The binder, an antibody Fv, covered a patch of loops and neighbouring helix on a YgjP-like metallopeptidase domain-containing protein from Bacillota. This surface mixed aromatic side chains with lysines. All structures and binding effects described here were predicted from modelled interfaces, not measured.

Target sequence: MVCMREYNKERLRKAIELWYREEGVRIIKDRVEHYLKFYPVKPRSIKVKEQKRRWGSCTYYNDLLFNWRCIMAPLKVVDYIVVHEMTHMVHKDHSKNYWNFVSKIIPNYKEQKMWLKENGIIMDI

Starting Fv: VH: EVQLVESGGGLVQPGGSLRLSCAASGYTFSSYVIHWVRQAPGKGLEWVGYNYAPIDYTNYNEKFKGRFTISSDKSKNTAYLQMNSLRAEDTAVYYCSRQDYNGSLAYWGQGTLVTVSS VL: DIQMTQSPSSLSASVGDRVTITCRASQAIYRKLAWYQQKPGKAPKLLIYSASSLQTGVPSRFSGSGSGTDFTLTISSLQPEDFATYYCQEIYSDPWTFGQGTKVEIK

Numbering is sequential along each chain, and binder residues are marked VH or VL. At the start, VH CDR-H2 lay across the target's F38–P40 loop and the helix carrying F101, with CDR-H3 beside P40 and K42. VL faced target Y60 and K92.

## Variant 1: VH V33S

Following V to S at position 33 of VH, the Fv was predicted to bind about as strongly as before. This CDR-H1 valine had packed against target P40, which the smaller, polar serine only grazed. VH Y101 also lost its packing on P40, while VH Y52 gained a hydrogen bond to the target's K37 backbone, perhaps in compensation. The starting design remained the running best.

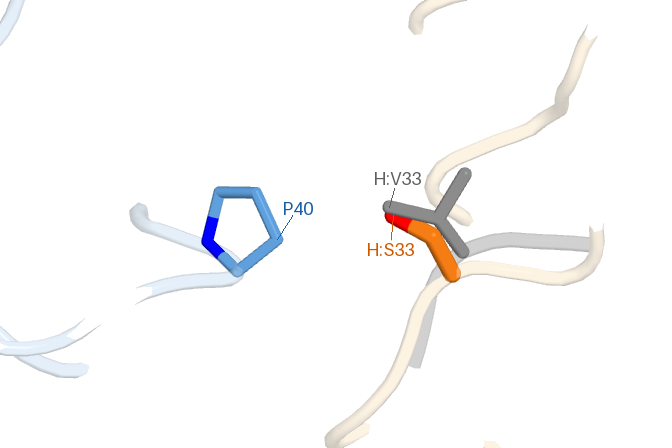
VH V33S beside target P40, with the old side chain in gray, the new one in orange and target residues in blue. These views use one predicted model apiece and draw its polar contacts as dashes; a bond that most other predictions lack is treated as absent in the text.

## Variant 2: VL Y92D

Relative to the running best, Y to D at position 92 of VL made an equivalent predicted binder. The CDR-L3 tyrosine had rested on target Y60 and K92, whereas aspartate merely brushed M89, V90 and K92. New hydrogen bonds, from VL K32 to the target's Y60 backbone and from VL D94 to target N97, may have offset the lost ring. The mutation was not kept.

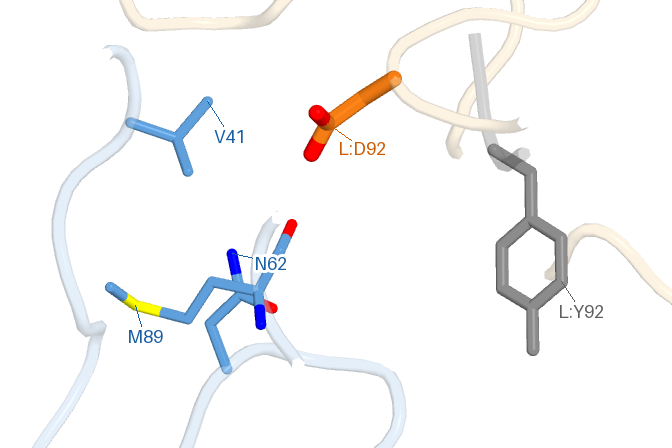
VL Y92D with target V41, N62 and M89, the old binder superimposed on the new pose.

## Variant 3: VL Y92E and D94N

Carrying Y to E at position 92 and D to N at position 94 of VL, the Fv was expected to bind like the running best. Glutamate, longer than aspartate, formed a salt bridge with target K92 in place of the tyrosine's packing. VL N94 stayed marginal, skimming target N97 and no longer H91. The charge pair brought no net gain in this combination, and both mutations were dropped.

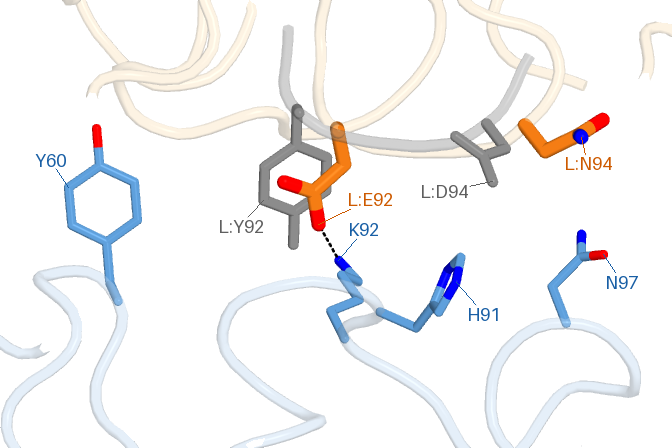
VL Y92E and D94N with target Y60, H91, K92 and N97.

## Variant 4: VL D94I

Against the running best, D to I at position 94 of VL left predicted binding essentially unchanged. Acidic or hydrophobic, this side chain made only glancing contact with target H91 and N97, suggesting a peripheral position. VH Y57 gained packing on target H91, and VH I55 lost it on I105. The aspartate stayed.

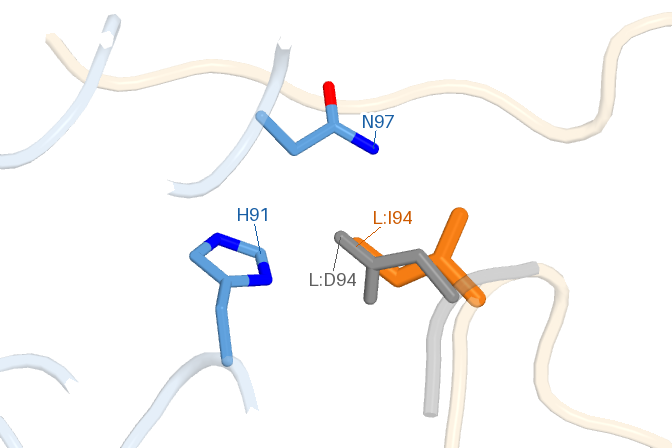
VL D94I near target H91 and N97.

## Variant 5: VH Y57I and VL D94N

Changing Y to I at position 57 of VH and D to N at position 94 of VL seemed to hurt predicted binding. VH Y57, in CDR-H2, had hydrogen-bonded to target H91 and the N97 backbone while packing on N100 and F101. Isoleucine packed on F101 and K104 but could make neither bond, and VH I55 lost its packing on target I105. VL N94 remained peripheral. Losing the tyrosine was the likelier cause, though it was not tested alone. Neither mutation was retained.

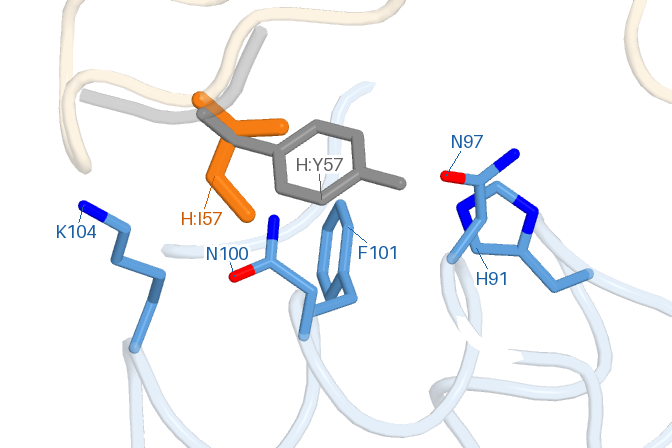
VH Y57I with target H91, N97, N100, F101 and K104.

## Variant 6: VH P54V

Following P to V at position 54 of VH, the Fv was predicted to bind more strongly. Proline had scarcely reached target K37, whereas valine packed against F38. Its CDR-H2 neighbours gained too: VH Y52 packed on target F101, VH Y57 packed on K104, and the VH D56 backbone hydrogen-bonded to K104. Releasing proline's backbone constraint may have let the loop settle closer. This became the running best.

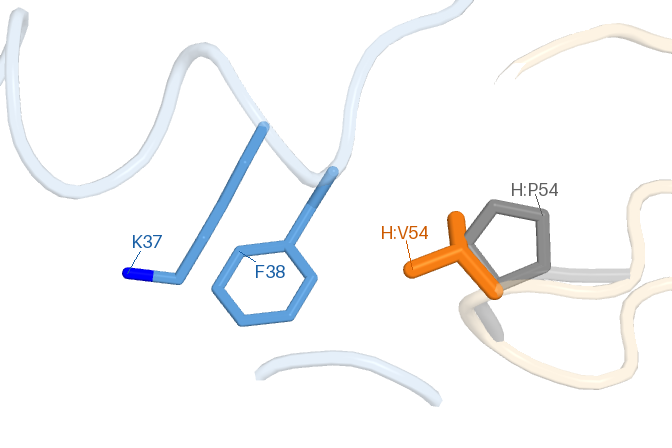
VH P54V beside target K37 and F38.

## Variant 7: VH I55L

Relative to the running best, I to L at position 55 of VH gave a comparable predicted binder. Both isomers packed among target F38, F101, K104 and I105, so this largely hydrophobic site appeared to accept either branching pattern. VH Y52 gained a hydrogen bond to the target's F38 backbone, while VH Y57 lost its packing on K104. Isoleucine was retained.

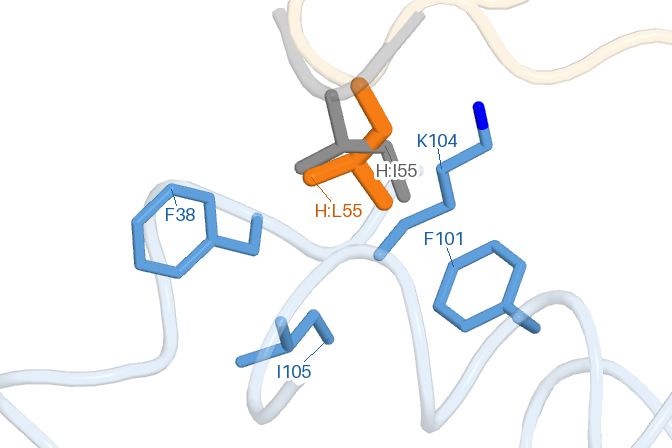
VH I55L among target F38, F101, K104 and I105.

## Variant 8: VH Q99L

With Q to L at position 99 of VH, the Fv was expected to bind worse than the running best. The CDR-H3 glutamine had lightly touched target P40 and V41, and leucine grazed only P40. So small a contact change did not explain the loss, and glutamine stayed.

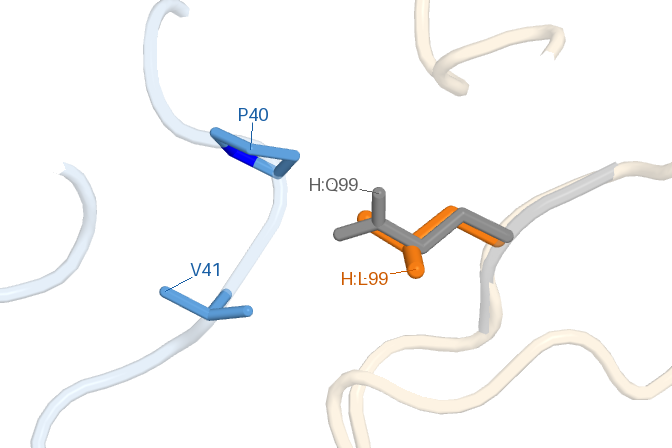
VH Q99L near target P40 and V41.

## Variant 9: VH Y52F and VL I91Y

Against the running best, Y to F at position 52 of VH with I to Y at position 91 of VL was predicted to yield a better binder. Phenylalanine kept the packing on target F38, Y39, P40 and F101 but gave up the hydrogen bond to the Y39 backbone. Neither residue at VL 91 contacted the target consistently, although nearby VL K32 gained a hydrogen bond to the target's Y60 backbone. An indirect effect was possible, but neither mutation could be credited alone. Both entered the running best.

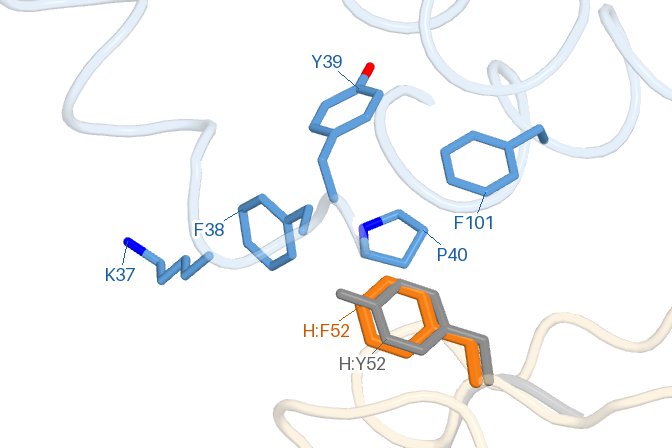
VH Y52F with target K37, F38, Y39, P40 and F101.

## Variant 10: VL R31E

The change of R to E at position 31 of VL seemed to do little to predicted binding. Both residues packed on target Y61, suggesting that this CDR-L1 contact relied more on the side chain's aliphatic stem than on its charge. Arginine was kept.

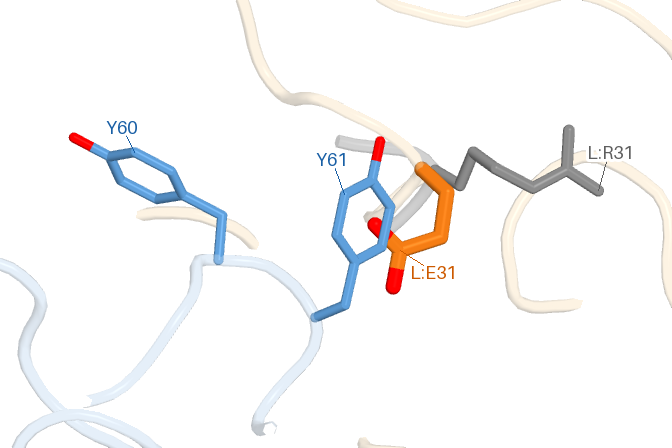
VL R31E beside target Y60 and Y61.

## Variant 11: VH F52W and D100S

Following F to W at position 52 and D to S at position 100 of VH, the Fv was predicted to bind more weakly. Tryptophan kept the phenylalanine's packing partners and added a hydrogen bond to the target's F38 backbone. Serine, like aspartate, only brushed target P40, but VH Y101 lost its packing there. The larger ring or an altered CDR-H3 could have been responsible, and both mutations were discarded.

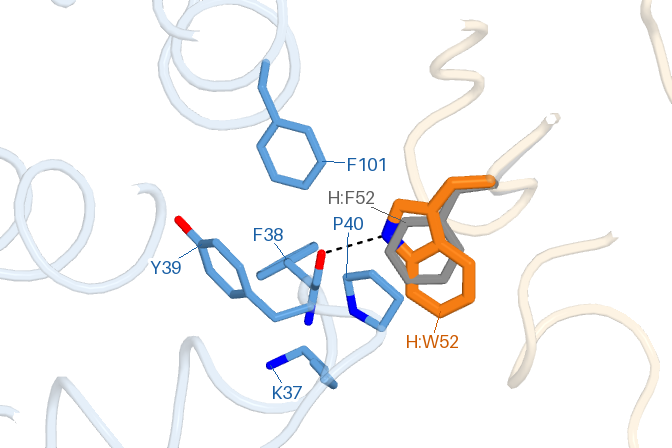
VH F52W with target K37, F38, Y39, P40 and F101.

## Variant 12: VH V33A

Relative to the running best, V to A at position 33 of VH made a better predicted binder. Alanine gave up most of valine's contact with target P40, while VH Y101 gained a backbone-to-backbone hydrogen bond with target K42. Less bulk may have let CDR-H3 seat differently. Serine had brought neither that bond nor a gain, so its polarity or the earlier background may also have mattered. Alanine was carried forward.

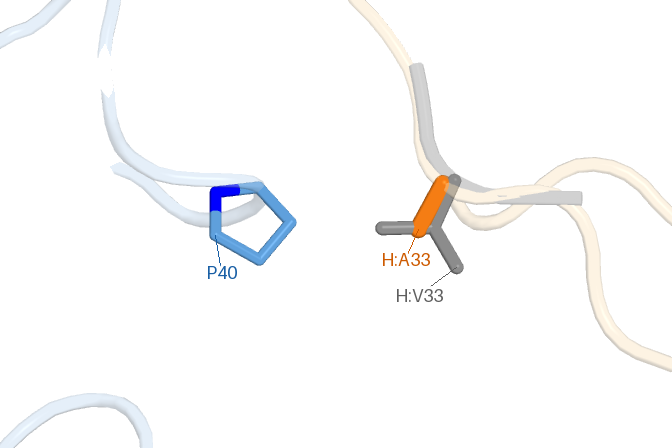
VH V33A beside target P40.

## Variant 13: VL Y30L

Carrying Y to L at position 30 of VL, the Fv was expected to bind less well than the running best. The CDR-L1 tyrosine had by then spanned target Y60 and Y61, whereas leucine packed only on Y60. A broad ring probably suited this aromatic pair better, and tyrosine stayed.

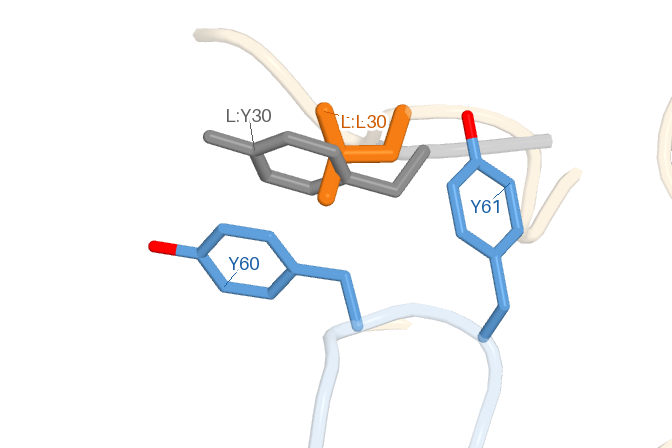
VL Y30L beside target Y60 and Y61.

## Variant 14: VH F52L and Y101F

Against the running best, F to L at position 52 and Y to F at position 101 of VH left predicted binding about level. Leucine kept its packing on target Y39 and P40, trading F38 for target F101. The new CDR-H3 phenylalanine preserved the packing on target P40 and K42 and the backbone hydrogen bond, and added V41. Its missing hydroxyl appeared dispensable in this pairing. Neither mutation was adopted.

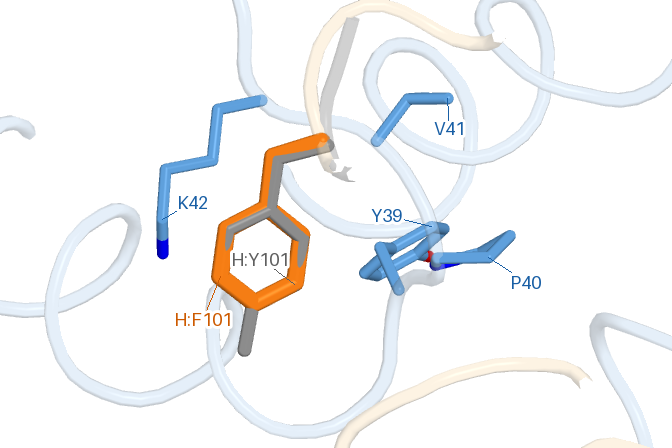
VH Y101F with target Y39, P40, V41 and K42.

## Variant 15: VH D100E

The change of D to E at position 100 of VH seemed to make little difference to predicted binding. Both acids barely reached target P40 and V41. VH Y101 lost its packing on P40, with no evident cost, and aspartate was retained.

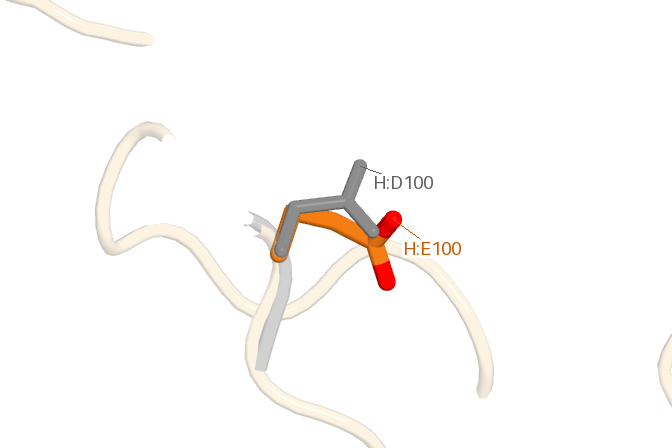
Close-up of VH D100E, with no target residue near enough to be drawn.

## What this surface favors

The best design overall was variant 12, carrying VH V33A, Y52F and P54V with VL I91Y. It was predicted to bind far better than the start, with a confidently modelled interface.

Final Fv: VH: EVQLVESGGGLVQPGGSLRLSCAASGYTFSSYAIHWVRQAPGKGLEWVGYNFAVIDYTNYNEKFKGRFTISSDKSKNTAYLQMNSLRAEDTAVYYCSRQDYNGSLAYWGQGTLVTVSS VL: DIQMTQSPSSLSASVGDRVTITCRASQAIYRKLAWYQQKPGKAPKLLIYSASSLQTGVPSRFSGSGSGTDFTLTISSLQPEDFATYYCQEYYSDPWTFGQGTKVEIK

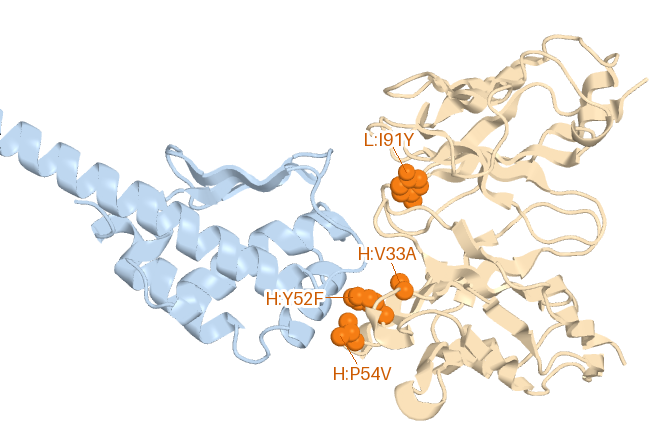
The final complex, with the target in pale blue, the binder in pale orange and side chains differing from the start as orange spheres.

The predictions favored a hydrophobic CDR-H2 spanning the target's F38–P40 loop and F101 helix: phenylalanine at VH 52, valine over proline at VH 54, and isoleucine or leucine at VH 55. Tyrosine at VH 57 added hydrogen bonds to target H91 and N97. Around target P40 and K42, they favored alanine at VH 33 and an aromatic ring at VH 101. On the other flank, tyrosine at VL 30 covered target Y60 and Y61. Tyrosine at VL 91 was supported only together with VH F52.

New acids at VL 31 and 92 brought no predicted advantage, despite the target's lysines. The predictions argued against leucine at VH 99 or VL 30 and, less certainly because each came with a second mutation, against isoleucine at VH 57 and tryptophan at VH 52.